Target, a polymerase nucleotidyl transferase domain-containing protein: MYKGWPMIDLREKDRKAICALAASIFPKGAEIWAYGSRVKGTNHDTSDLDLVVRFPEQQSRAEGFSQLADFIEALRDSNIPIIVQVMAWHGIPEHFKTNIQSCYQVLWPVGSDDHG

Starting nanobody binder, numbered sequentially along the chain: EVQLVESGGGVVQPGGSLRLSCAASGFTFSKHGMHWVRQAPGKGPEWVSSISGKGSVMDYADSVKGRFTISRDNSKNTLYLQMNSLRPEDTALYYCARTPRRFPPEDQDTSGYDYSSQGTLVTVSS

Predicted complex (target, then binder):
């Protein structure tokens, strides 16, 4: 039995789907952070899921773009019933970075096992 | 073999427009992200714009946002850059470039661009 408050208010099915897509697209050293209402606990069932991707420092801009674009397109093609908003860390203003760092959860990478 | 052949460069006055084309062959065009890069005389390469393989995700350098539009026609294997409101500082050799597809983990591709065209000169001068 998995004990835990979900750190992110997100259906387990959707979390697994997002993590599977991320694992197939992003390199080792990348992370996906969740922030916003679903992390703060102020969300409702139709709230957007707000994500930011942090790439390893050695990642070229072209590679990062291609991976993020593939991820966005895969999310659009998925059965996830909420809007998933995704940004790259390097492309957001500094004050937004500070706000995200004050209240976030690492969505991916996760443990090796299913959380079902 | 992979080939990228660009065209559409030329001389224009400030405020003018040009449309660059990049014809691709030798690979499945729609499976690759594509990019425009420019190099001004005496300077290093500068990224201009990128577009996803399906054409639904696009990004631009701050210096060209609102003036340049990247697009692609996957049925014609052609990448485009529409350049409006051109300025003298846009003068450069423009070339298109491809990023590699992600393959199985044992097949490590190079970082950055794996193929690029020769370039077409855009000169913005009064």

All structures and effects below come from predictions of the complex, not from measurements.

## Variant 1: S56D

Binder Ser56 hydrogen-bonded to Glu73 and Arg76 on a target helix. The calculation disfavored its replacement by aspartate. No reliable pose emerged, possibly because the new carboxylate repelled Glu73.

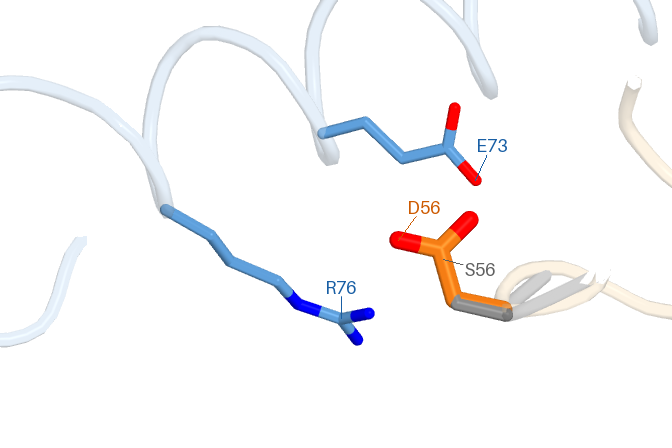
S56D overlaid on the earlier pose near target Glu73 and Arg76, with the old side chain gray, the new one orange and target residues blue. The close-ups each come from a single predicted structure, whose polar contacts are dashed; the text counts only contacts that most of the models share.

## Variant 2: R102M

Binder Arg102 rested against target Ile25. With methionine there, the ranking hardly moved, and the starting design remained the current lead. Met102 only grazed target Ser24, suggesting that the Ile25 contact contributed little.

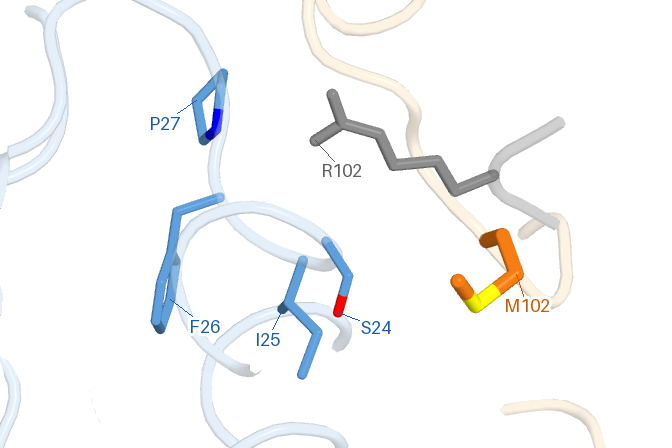
R102M beside target Ser24, Ile25, Phe26 and Pro27.

## Variant 3: M58T

This mutation shortened binder Met58, which lay at the fringe of target Phe65. The calculation was indifferent, and methionine stayed. Thr58 made equally faint contact, as might be expected of a peripheral position.

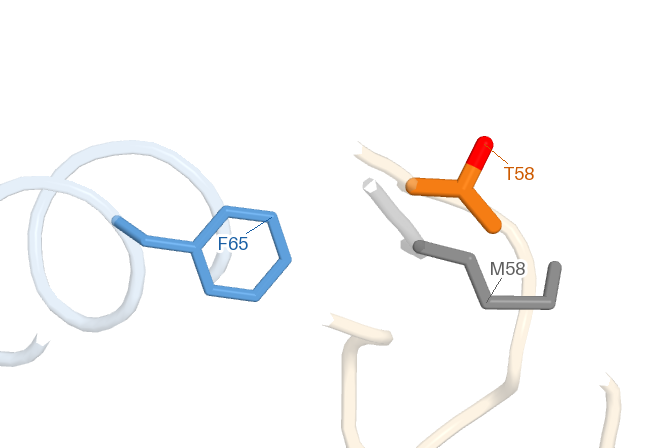
M58T next to target Phe65.

## Variant 4: S52L + R102Y

Binder Ser52 hydrogen-bonded to target Glu73, while Arg102 leaned on target Ile25. The pair of mutations was strongly disfavored, and the binder could not be placed with confidence. Leucine adds bulk and lacks serine's hydroxyl, a plausible cause, although the tyrosine may also have contributed.

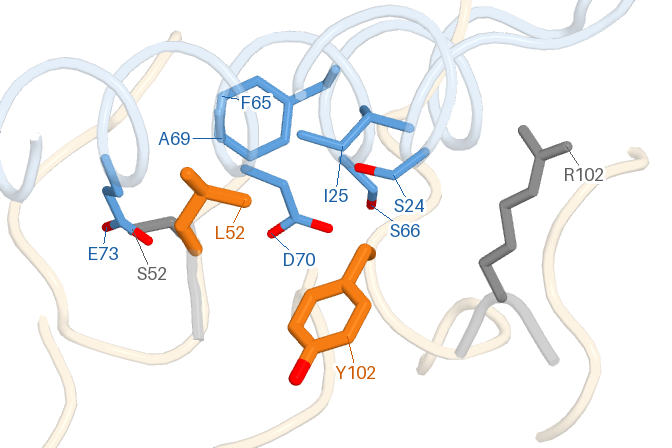
S52L + R102Y overlaid on the earlier pose, with target residues including Ile25, Ala69 and Glu73.

## Variant 5: K54Y

Binder Lys54 lay against target Glu73 and formed a salt bridge with target Asp77. Tyrosine was heavily disfavored by the calculation. The complex had no dependable pose, perhaps because a rigid, uncharged ring suited this acidic patch poorly.

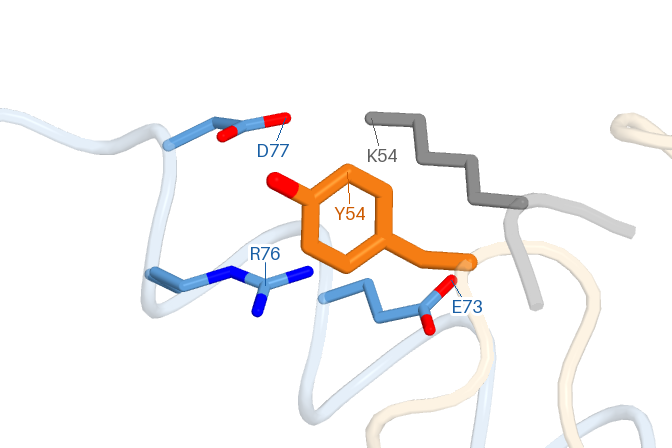
K54Y with target Glu73, Arg76 and Asp77.

## Variant 6: S56Y

Tyrosine replaced binder Ser56, the hydrogen-bond partner of target Glu73 and Arg76. It was neither favored nor disfavored and was not kept. Tyr56 packed against both residues and made a backbone hydrogen bond with Glu73, which may have offset the loss of serine's bonds.

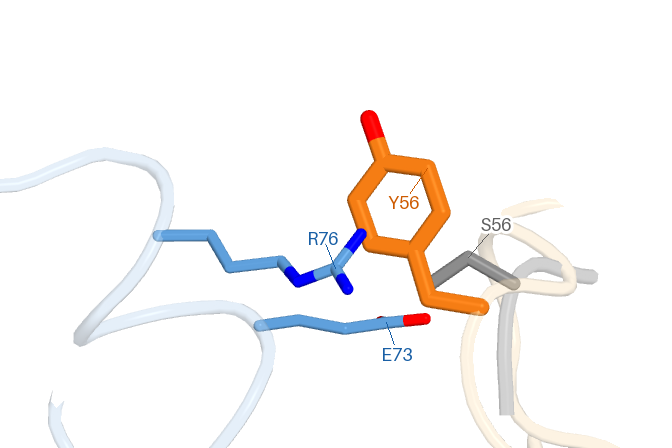
S56Y with target Glu73 and Arg76.

## Variant 7: S56Y + R102F + Y113F

In the current lead, Ser56 bonded to target Glu73 and Arg76, Arg102 touched target Ile25, and Tyr113 met target Ala62. The calculation strongly disfavored the combination and gave no trustworthy pose. Since S56Y alone had been tolerated, the cause probably involved the ring at 102, the missing hydroxyl at 113, or the mutations acting together.

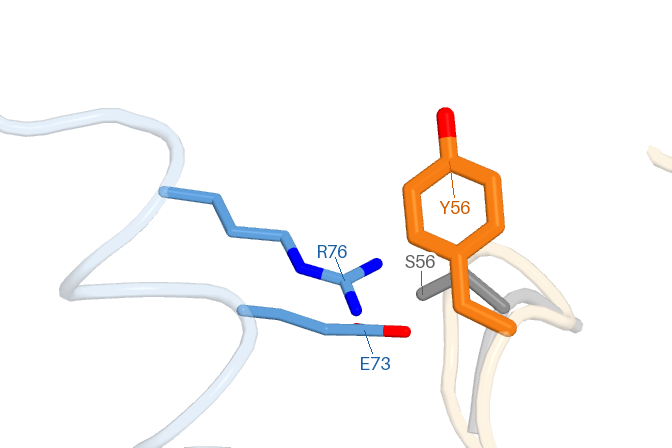
The S56Y mutation of this variant, near target Glu73 and Arg76.

## Variant 8: K54T + P100V

Binder Lys54 contacted target Glu73 and Asp77, whereas binder Pro100 had no consistent partner. This variant was favored and became the current lead.

Thr54 gave up the Asp77 salt bridge but packed against Glu73 and hydrogen-bonded to it. Val100 reached target Glu63, while binder Thr99 lost its hydrogen bond to target Ser66. Either new contact could explain the gain, and the salt bridge was evidently dispensable here.

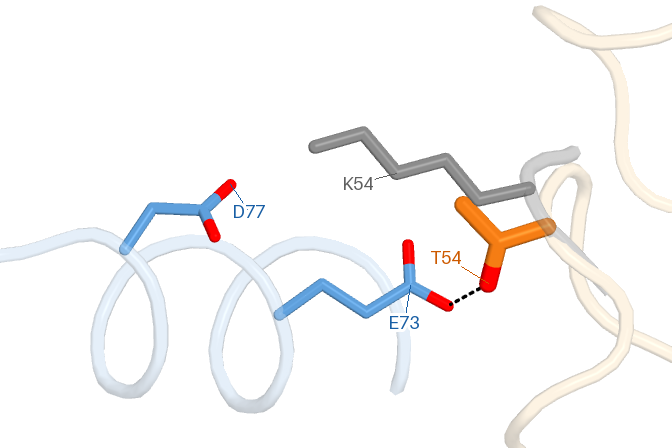
K54T with target Glu73 and Asp77.

## Variant 9: S50D + V57W + S111Y

Binder Ser50 touched target Phe65, Val57 covered target Phe65, Ala69 and Ile72, and Ser111 skimmed target Ser60 and Ala62. The mutations were disfavored by a wide margin, leaving no convincing pose. A charge beside Phe65 or an oversized tryptophan on the hydrophobic patch could have been responsible, but no mutation was tested alone.

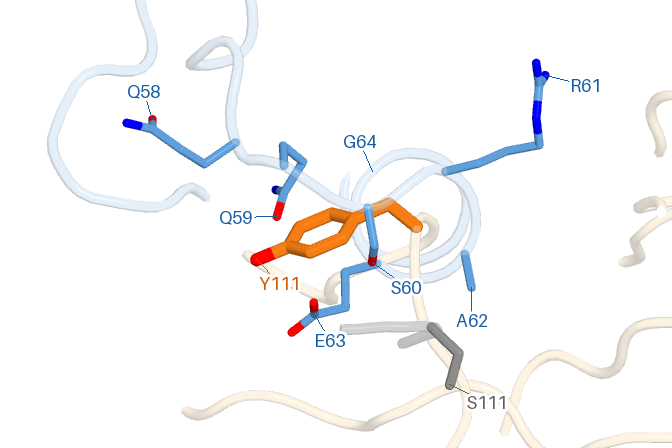
S111Y overlaid on the earlier pose, alongside target Gln58 through Gly64.

## Variant 10: G53K

Binder Gly53 had no lasting contact with the target. The calculation favored lysine, which joined K54T + P100V in the current lead. Lys53 packed against target Asp70 and formed a salt bridge with it, and binder Thr99 regained its hydrogen bond to target Ser66. The long, positive side chain probably helped by reaching a carboxylate that glycine could not.

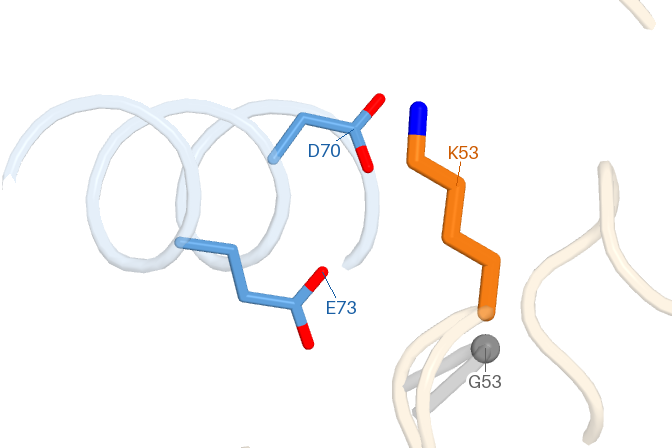
G53K with target Asp70 and Glu73.

## Variant 11: F103P

Proline replaced binder Phe103, which had no regular target partner. The result was level with the current lead, so phenylalanine stayed. Pro103 brushed target Glu63, while binder Thr99 lost its bond to target Ser66 and binder Pro105 left target Pro27. Those contacts apparently mattered little.

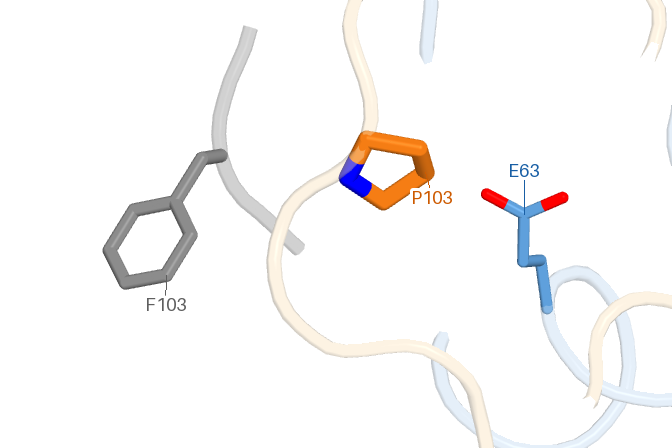
F103P near target Glu63, with the old binder overlaid on the new pose.

## Variant 12: T99V + R102S

Binder Thr99 sat against target Ala62, Glu63 and Ser66, hydrogen-bonding to the last; Arg102 by now had no stable contact. This pair was sharply disfavored by the calculation.

The pose shifted, with Val99 scarcely reaching Ser66 and Ser102 finding no partner. Binder Val100 and Pro105 came away from target Glu63 and Pro27, respectively. The Ser66 hydrogen bond had been lost before without penalty, so the wider loss of packing seemed the likelier cause, though it could not be assigned to one mutation.

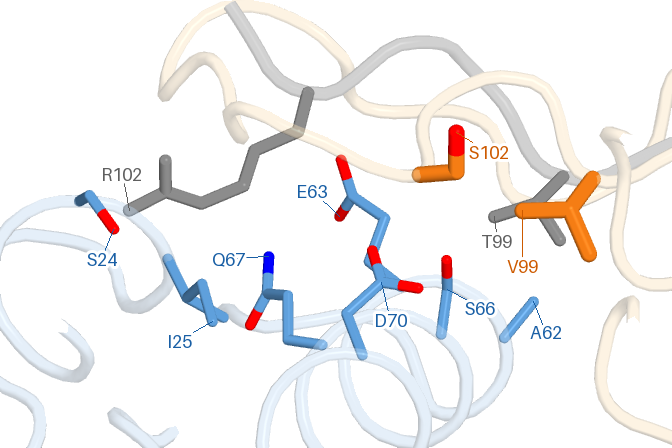
T99V + R102S with target residues including Ile25, Ala62, Glu63 and Ser66.

## Variant 13: I51M + T54K + V100K

Binder Ile51 lightly touched target Phe65, Thr54 bonded to target Glu73, and Val100 rested on target Glu63. Favored by the calculation, all three mutations passed into the current lead.

Lys54 restored the salt bridge to target Asp77 and met Glu73 through packing and a backbone hydrogen bond, as binder Ser56 now also did. Met51 and Lys100 kept their predecessors' contacts, while binder Pro105 lost target Pro27. Closer engagement of the acidic helix plausibly explained the gain.

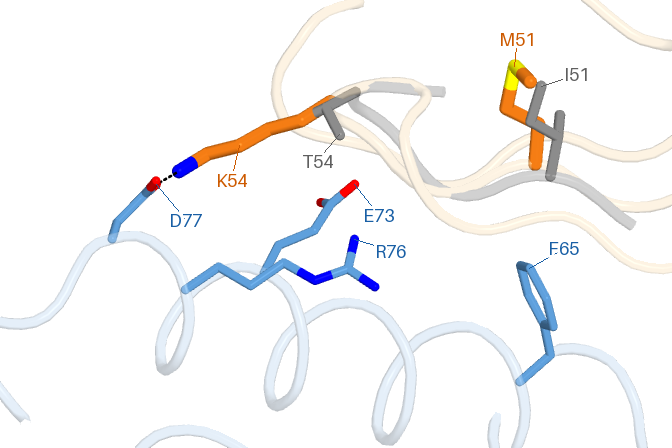
I51M + T54K with target Phe65, Glu73, Arg76 and Asp77.

## Variant 14: G33E + V57I + F103R

Binder Gly33 just reached target Ser66, Val57 covered target Phe65, Ala69 and Ile72, and Phe103 had no persistent contact. The calculation disfavored the set.

Glu33 packed against Phe65 and Ser66 and hydrogen-bonded to the serine, but lay close to the like charge of target Asp70. Ile57 additionally touched target Glu73, and Arg103 formed a salt bridge with target Glu63. Binder Ser56 lost its packing and backbone bond with Glu73. That loss and the charge repulsion may have outweighed the added contacts.

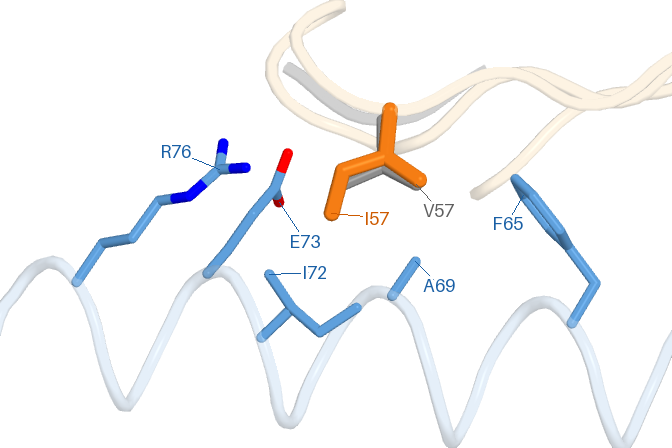
V57I with target Phe65, Ala69, Ile72, Glu73 and Arg76.

## Variant 15: K100V

Binder Lys100 lay against target Glu63. Returning to valine made no appreciable difference, and lysine was retained. Val100 kept the packing, and binder Arg102 gained a salt bridge to Glu63. A charge at 100 therefore seemed unnecessary, pointing toward I51M or T54K as the source of the gain in variant 13.

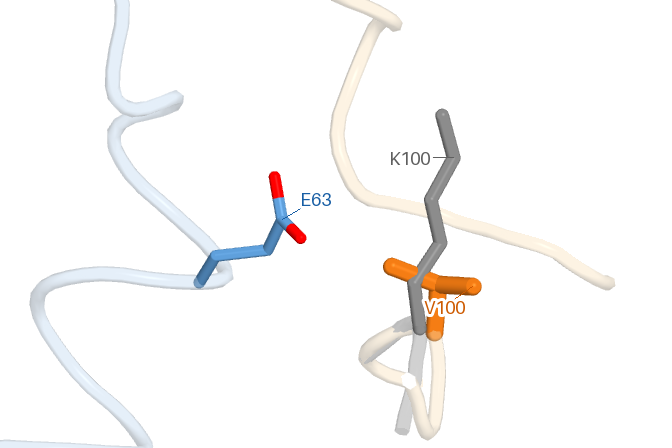
K100V beside target Glu63.

## Variant 16: G33P + S56R + V57L

Binder Gly33 bordered target Ser66, Ser56 bonded to target Glu73 and Arg76, and Val57 spanned target Phe65, Ala69 and Ile72. Relative to the current lead, the variant was disfavored.

Pro33 packed against Ser66. Arg56 formed salt bridges with target Glu73 and Asp77 but approached the positive Arg76, and Leu57 lost Phe65. Repulsion or poorer hydrophobic fit may have been the cost, although an effect of proline could not be excluded.

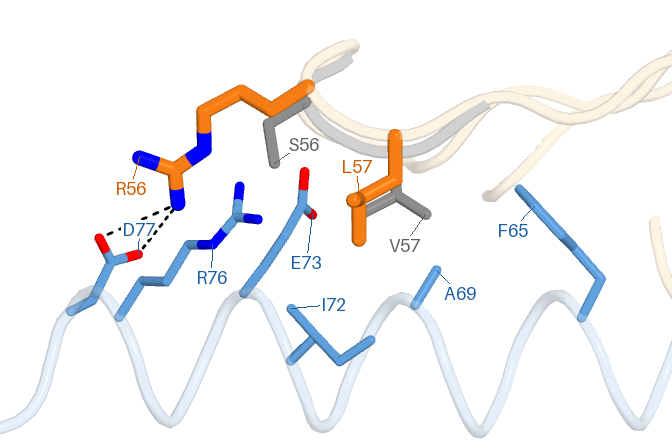
S56R + V57L with target Phe65, Ala69, Ile72, Glu73, Arg76 and Asp77.

## Variant 17: M51D

Binder Met51 made only glancing contact with target Phe65. The calculation showed no real preference between it and aspartate, so methionine stayed. Asp51 was just as marginal. This tolerance suggested that T54K had mattered more than I51M in variant 13, though it was never tested alone.

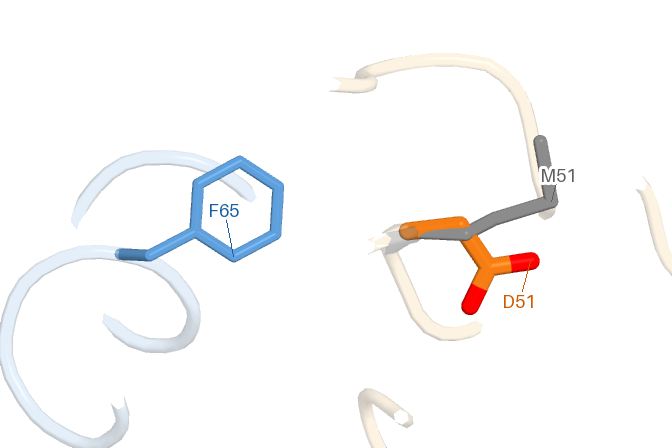
M51D next to target Phe65.

## Overall ranking

Variant 13 was the best design, differing from the start by I51M + G53K + P100K. The calculation favored it far above the start, and its interface was predicted with moderate confidence.

Final sequence: EVQLVESGGGVVQPGGSLRLSCAASGFTFSKHGMHWVRQAPGKGPEWVSSMSKKGSVMDYADSVKGRFTISRDNSKNTLYLQMNSLRPEDTALYYCARTKRRFPPEDQDTSGYDYSSQGTLVTVSS

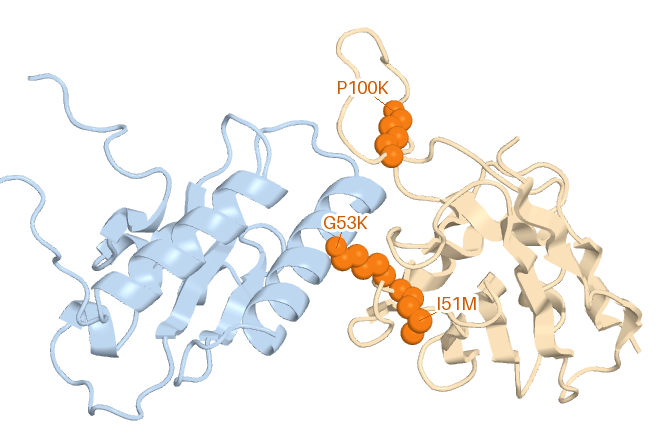
The whole final complex, with the target pale blue, the binder pale orange and side chains that differ from the start as orange spheres.

## What this target wants from a binder

The predictions favor a binder that complements the target's helical surface from Arg61 to Asp77. Along its acidic stretch, they favor binder Lys53 against target Asp70, Lys54 against target Glu73 and Asp77, and small hydrogen-bonding side chains, Ser52 and Ser56, at Glu73. Lys53 has the clearest support, having helped as a single mutation. Threonine at 54 appeared in a favored pair, and tyrosine at 56 was tolerated.

The target's hydrophobic patch of Phe65, Ala69 and Ile72 appears to suit a compact binder Val57, with binder Ser50 and Asp59 also meeting Phe65. Further along, binder Trp47 covers target Arg61, and binder His35, Thr99 and Tyr113 surround target Ala62. Either valine or lysine at binder position 100 can pack against target Glu63. Binder positions 51, 58, 102 and 103 each tolerated a single substitution.

The predictions argue against aspartate at binder position 56 and tyrosine at 54. With less certainty, because these mutations came in combinations, they also discourage acidic residues at 33 or 50, larger side chains at 57, and nonpolar replacements for Ser52 or Thr99. Extra salt bridges did not rescue variants that also brought like charges together.